Mutating a minibinder against an iron-containing alcohol dehydrogenase

A histidine, its ring able both to pack and to hydrogen bond, stands out in a largely nonpolar, helical site on the target, an iron-containing alcohol dehydrogenase from Coriobacteriia.

The target sequence, possibly one domain of the enzyme: SKKMQPMSYTFSISAIKRILAHLYTCYTEPENVEARTQMAIAATEAGVAFNNASVTIIHGMSRPIGALFHVPHGLSNAMIMLECLRYVVDGAYPEFAAVAREVGASVAADDKVAANELLDVIAKLLRKLNIPTLASYGIDVDEFRAQIPKMAKDAIDSGSPANTIKPLTVADLEAIYERLISA

The starting binder, with 69 residues and three helices: DEEDDLEKVLFMIFFVLASIIMYVFGGEDDDVEDEYYDLMEEVSDIEDYEEIFEKYSEFFEKRFGIDVR

The two are predicted to dock like this:
Amino acid sequence: SKKMQPMSYTFSISAIKRILAHLYTCYTEPENVEARTQMAIAATEAGVAFNNASVTIIHGMSRPIGALFHVPHGLSNAMIMLECLRYVVDGAYPEFAAVAREVGASVAADDKVAANELLDVIAKLLRKLNIPTLASYGIDVDEFRAQIPKMAKDAIDSGSPANTIKPLTVADLEAIYERLISA
Amino acid sequence: DEEDDLEKVLFMIFFVLASIIMYVFGGEDDDVEDEYYDLMEEVSDIEDYEEIFEKYSEFFEKRFGIDVR
């Protein structure tokens, strides 16, 4: 895995750039071969970059939603991604900012500004993809809230949160889940 | 450790974006996403970068008729 670190960075940046440039077109034009090819390349780059990588808090929190409420994995990841990123971004502003600048999401010199501009670009993409909220997807908010302690425990027990930018407890995960259903 | 933090940020962002790609490709068909994750696990002990790339190339060609080379 150590021999793959420079390639992992390169592939990660390349994948993010492709996704930001072409995913919306792939979504709106399902028969657009060029856009679909770019997305397949991006998914390939991501897969190569993830070889030997631990999964993230987003994936760990997403899996119980899928198991309990029958949400497709990519959709549940998309539904929770922003709240997870918002919760942890202040633990690594320089790193988020570096990615933001490298992928072209920001030209700002201030790291906090650049990091937030990256999150804004992702937020706009998710809105353009019509990613629903949990409620608009049809999940009963009261039932979801009742399951929050179990989902947070399952996510912690999976080991995924240990690979986060900042340490997160069960209470932190519960707070993130609550944000997803609060108006 | 700054390199570890950068790697973690990258993994948080693009892993989720890649799984969104699989959702866009497969829609409500979870088999597509499951097959992609199974492939990731299959290649996890392969060290040869070109061999890993070839396995993903075969997946996209077989599943979607897409040439990623």

That histidine is target H59, which lies against binder F15 and Y37. All structures and binding outcomes here are a computer model's predictions, not measurements. Each mutant is made from the parent, meaning the best design so far, and compared with it.

1. What does F25A do in helix 1? It is predicted to weaken binding. The phenylalanine rests against target C26, R36, M39 and A40, whereas alanine only grazes R36. A methyl group is probably too small to cover this patch, and F25 stays.

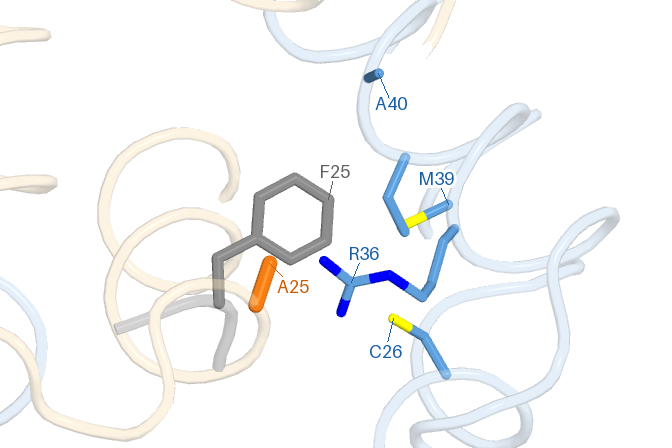
F25A beside target C26, R36, M39 and A40, with the old side chain gray, the new one orange and target residues blue. These views use one predicted model apiece and draw its polar contacts as dashes; some don't hold up in repeat predictions, and the text doesn't count them.

2. How does Y23L, on the same helix, compare with the parent? Predicted affinity is about the same. Tyrosine spans target P72, G74 and L75, while leucine keeps only L75, so the ring's extra reach seems to add little. The parent is unchanged.

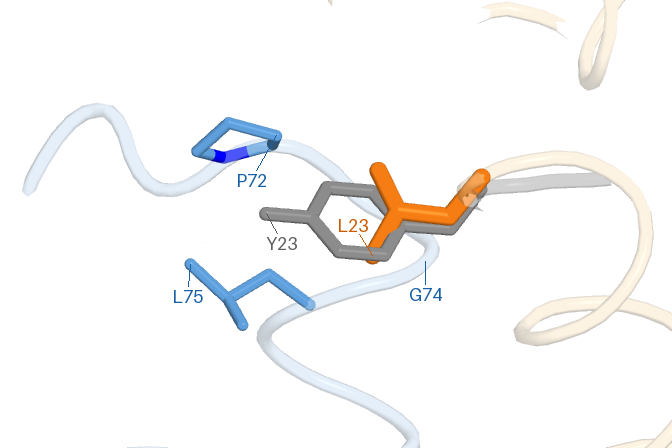
Y23L with target P72, G74 and L75.

3. What follows from I21M, which trades a branched side chain for a flexible one? Predicted affinity is lower. Methionine still meets target M39 and A43 but loses I19, and contacts shift elsewhere along helix 1. Both residues are nonpolar, so isoleucine's shape probably matters, and it is retained.

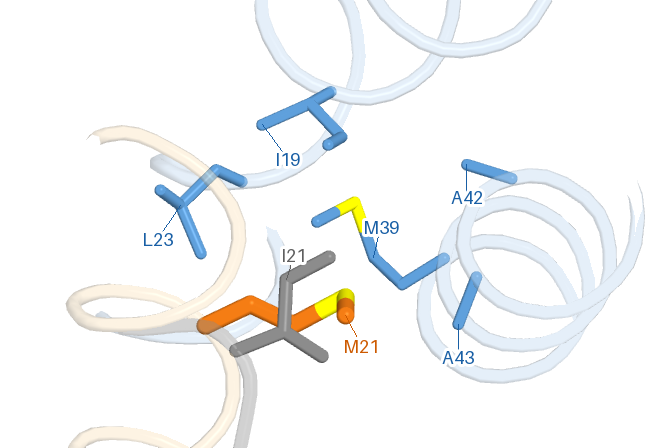
I21M among target I19, L23, M39, A42 and A43.

4. In helix 2, what is the effect of Y36V? The predicted effect is strongly negative. Tyrosine lies against target A43 and hydrogen bonds to its backbone. Valine, short and without a hydroxyl, makes no lasting contact with the target. Either the packing or the bond could explain the loss, and the mutant is dropped.

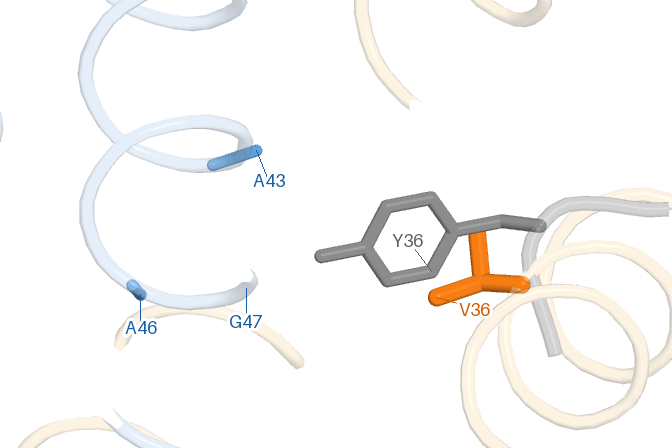
Y36V near target A43, A46 and G47.

5. Does K8M, which removes a charge from helix 1, change binding? It is predicted to be harmless but brings no gain. Methionine keeps the contact with target I165 and adds N163, while binder M12 loses its own contact with I165. The charge appears dispensable, though the parent keeps it.

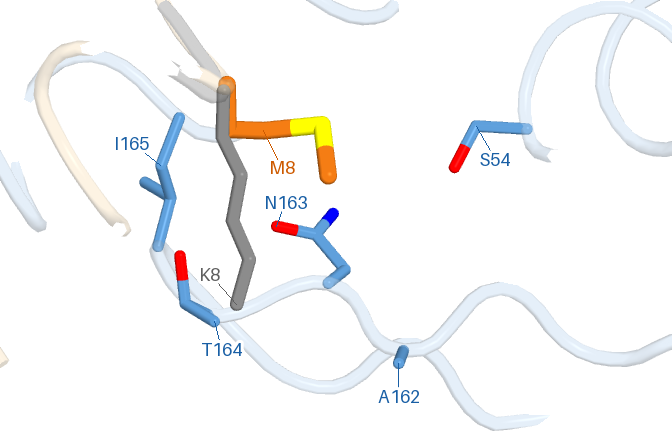
K8M beside target N163, T164 and I165.

6. What happens with Y37N in helix 2? By the model, binding is about as likely as before. Tyrosine touches target H59 and H73, and asparagine has no steady partner. Those ring contacts evidently contribute little, in contrast to those of neighboring binder Y36. The parent stands.

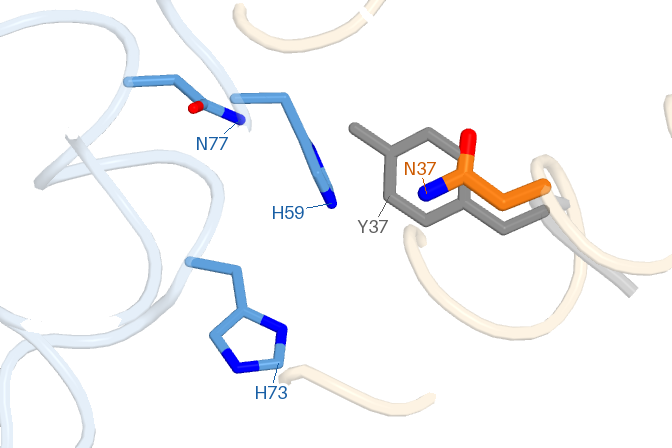
Y37N with target H59, H73 and N77.

7. How does I20M fare in helix 1? Predicted affinity hardly moves. Isoleucine contacts target A78, and the longer methionine also reaches M81, L126 and L129. Losses elsewhere, such as binder V16 parting from target I58, may offset this, but the contacts give no clear explanation. I20 remains.

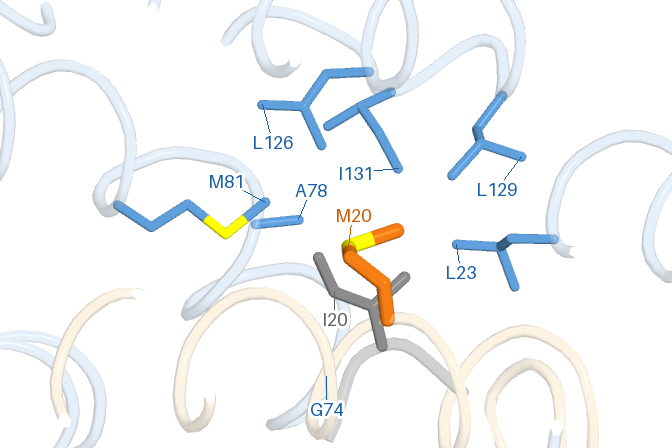
I20M among target A78, M81, L126 and L129.

8. Does Y23I behave differently from Y23L? No, its predicted effect is also neutral. Isoleucine holds target G74 and L75 and gives up P72. Every residue tried here touches target L75, suggesting that a medium-sized nonpolar side chain is enough. The mutation is not carried forward.

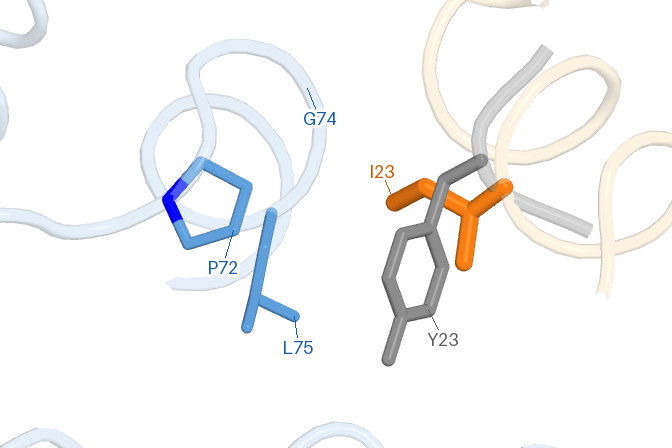
Y23I with target P72, G74 and L75.

9. What does an acidic residue do in I21E? This mutant is less likely to bind, by the model, and is set aside. Glutamate keeps target M39 but loses I19 and A43. A carboxylate is probably costly to strip of water among nonpolar neighbors, and the loss of I19 echoes the methionine mutant.

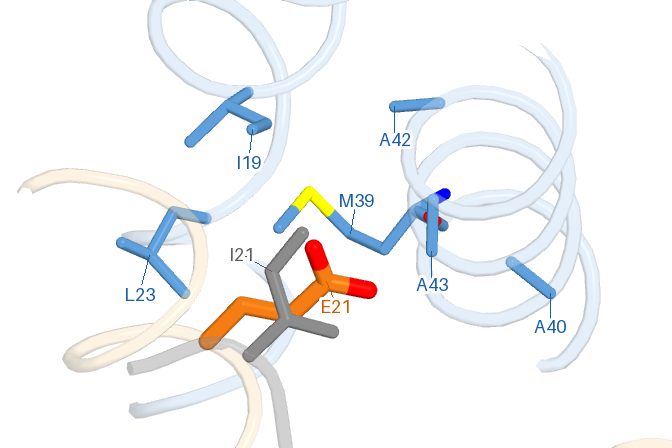
I21E near target I19, M39 and A43.

10. What comes of replacing a helix 1 ring with an amide in F15Q? Predicted binding is essentially unchanged. Phenylalanine leans on target H59, whereas glutamine touches T56 instead. Although glutamine can form hydrogen bonds, it makes none with the target here, and the exchange seems even. The parent keeps F15.

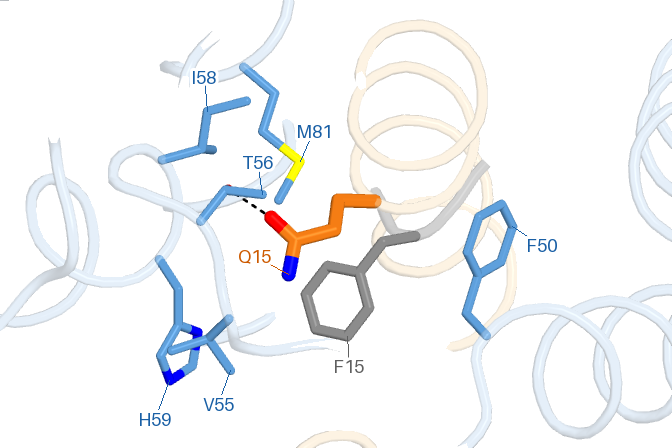
F15Q with target F50, T56 and H59.

11. How does the site respond to the larger side chain of V24F? The mutation is predicted to strengthen binding. Valine, in helix 1, contacts target L23, C26 and Y27. Phenylalanine keeps Y27 and exchanges the others for L129 and I131. The ring probably helps by bridging nonpolar residues that valine cannot span. This mutant becomes the parent.

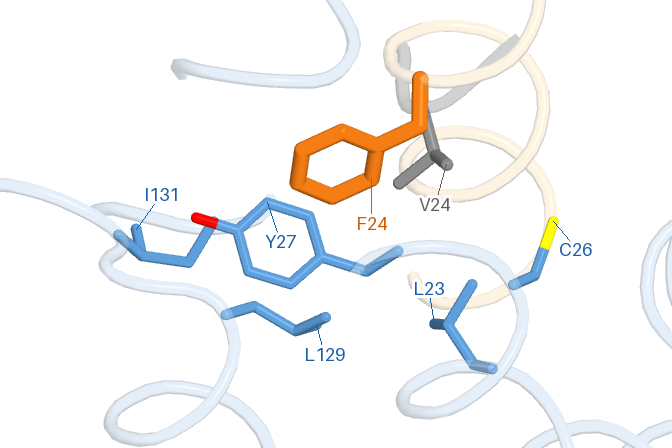
V24F among target L23, C26, Y27, L129 and I131.

12. With F24 in place, what does Y36M do? Predicted affinity is much lower. Like valine, methionine loses both the packing against target A43 and the hydrogen bond to its backbone, and finds no steady substitute. Length and flexibility apparently cannot replace a rigid ring tipped with a hydroxyl, so Y36 stays.

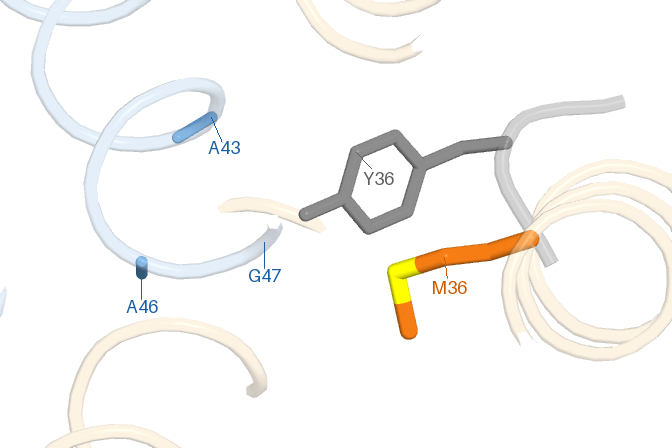
Y36M near target A43, A46 and G47.

13. What about I66H, in the binder's closing loop? It is predicted to be very harmful and is discarded. Isoleucine sits against target R36, T37 and A40, while the more polar histidine makes no stable contact. Binder Y36 also loses its hold on target A43, and binder F60 leaves target A40. This suggests that I66 helps seat the surrounding interface.

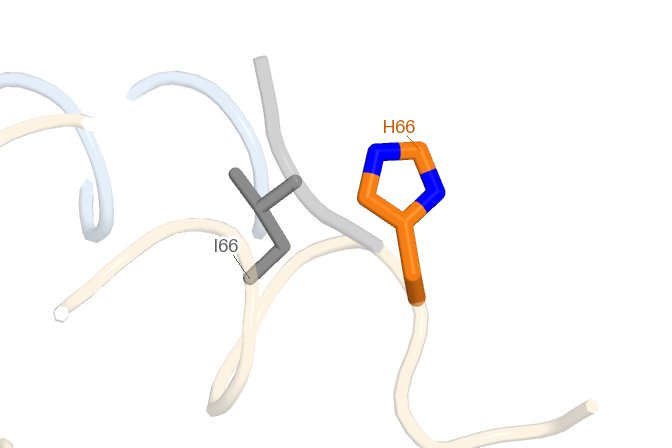
I66H, with the old binder laid onto the new pose and no target residue near enough to draw.

14. In helix 3, how does F60N turn out? It is predicted to weaken binding greatly. Phenylalanine covers target A40 and A43. Asparagine keeps A40 and forms hydrogen bonds to its backbone and to target T44, but leaves A43. Small alanines leave room for a broad ring, and polar bonds that compete with water probably cannot repay its removal. F60 is kept.

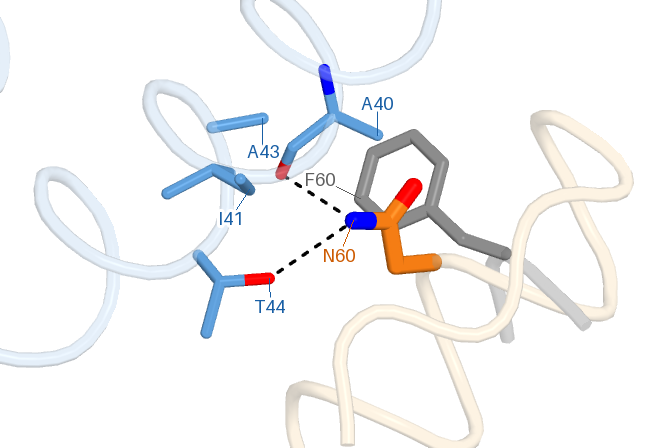
F60N with target A40, I41, A43 and T44.

15. What does shortening the lysine in K8S do? Predicted affinity stays level. In this parent, lysine runs along target N163, T164 and I165 and hydrogen bonds to the T164 backbone. Serine gives these up and bonds to the N163 backbone instead. As with methionine, the position looks tolerant, and the parent is unchanged.

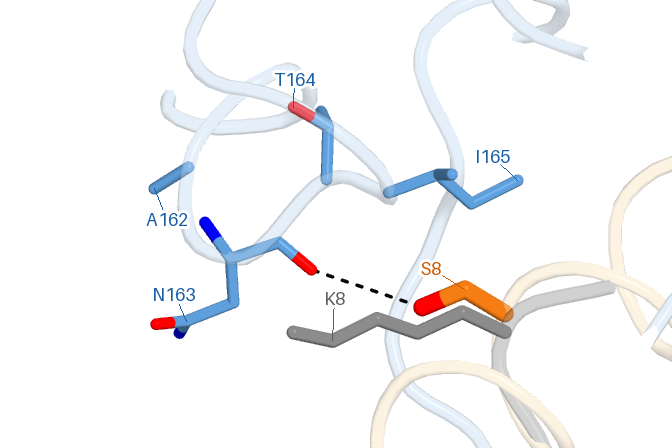
K8S beside target A162, N163, T164 and I165.

16. Does I46V, in the loop between helices 2 and 3, make a difference? The predicted effect is negligible. Isoleucine only brushes target K2 and N51, and valine brushes N51 alone. There is presumably little packing to lose by removing a carbon. I46 remains.

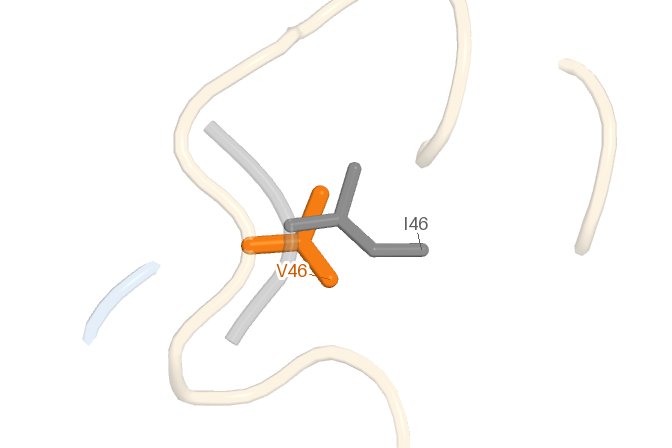
I46V, with no target residue close enough to draw.

17. What does adding a hydroxyl through F15Y do? It is predicted to be helpful. Tyrosine preserves the ring's contacts with target F50 and H59 and adds hydrogen bonds to H59 and H73. The ring probably holds the hydroxyl where the histidines can use it, an arrangement glutamine does not achieve. A new salt bridge between binder E47 and target K2 may contribute too. This mutant is now the parent.

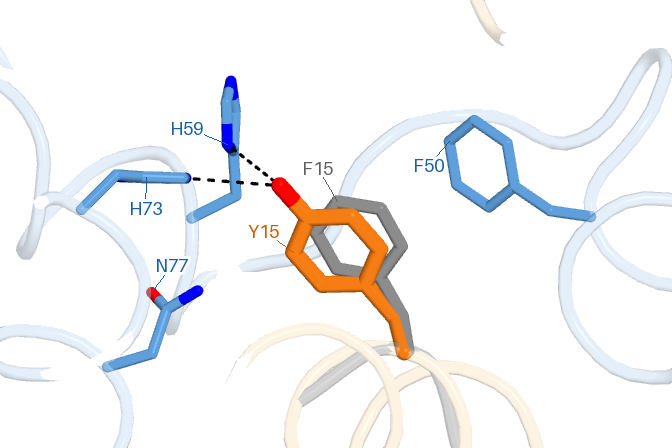
F15Y with target F50, H59, H73 and N77.

18. How does L10F fare in helix 1? By the model, it is less likely to bind. Leucine contacts target M4, Y9, S12 and V99. Phenylalanine loses M4 and adds target I13 and I16, while binder F11, M12 and I21 lose target M4, C84 and A43, respectively. The bulkier ring may disturb how the helix sits, and L10 is retained.

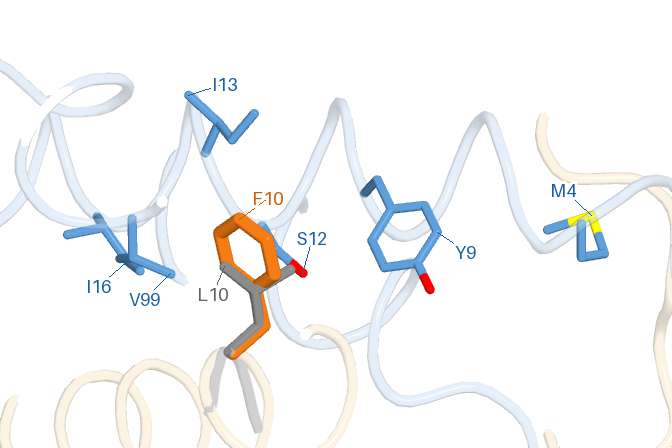
L10F among target M4, Y9, S12, I13, I16 and V99.

The best design overall is F15Y/V24F, with a confidently modelled interface and much higher predicted affinity than the starting binder.

Its sequence: DEEDDLEKVLFMIFYVLASIIMYFFGGEDDDVEDEYYDLMEEVSDIEDYEEIFEKYSEFFEKRFGIDVR

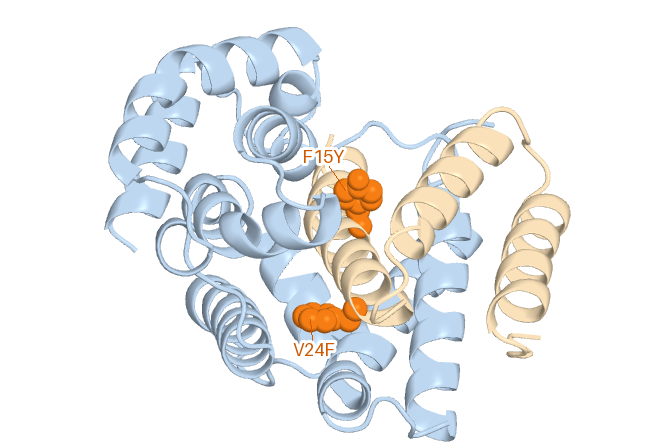
The final complex, with the target pale blue, the binder pale orange and the side chains changed by F15Y/V24F as orange spheres.

The predictions favor a binder whose first helix lays well-fitted nonpolar side chains along the target. Position 24 benefits from an aromatic ring reaching target Y27, L129 and I131. Position 25 prefers phenylalanine to alanine, position 21 a branched isoleucine, and position 10 leucine to a larger ring. Binder F60 and I66 appear to anchor the patch around target A40, where bulky nonpolar side chains are favored.

The polar groups that appear most useful come on rings that also pack: binder Y15 at target H59 and H73, and binder Y36 at the backbone of target A43. Binder positions 8, 20, 23, 37 and 46 tolerate the mutations tried. The predictions argue most strongly against replacing Y36 with an aliphatic residue or making positions 60 and 66 polar, even when that adds hydrogen bonds. They also discourage a charged or flexible side chain at 21, a very small one at 25 and extra bulk at 10.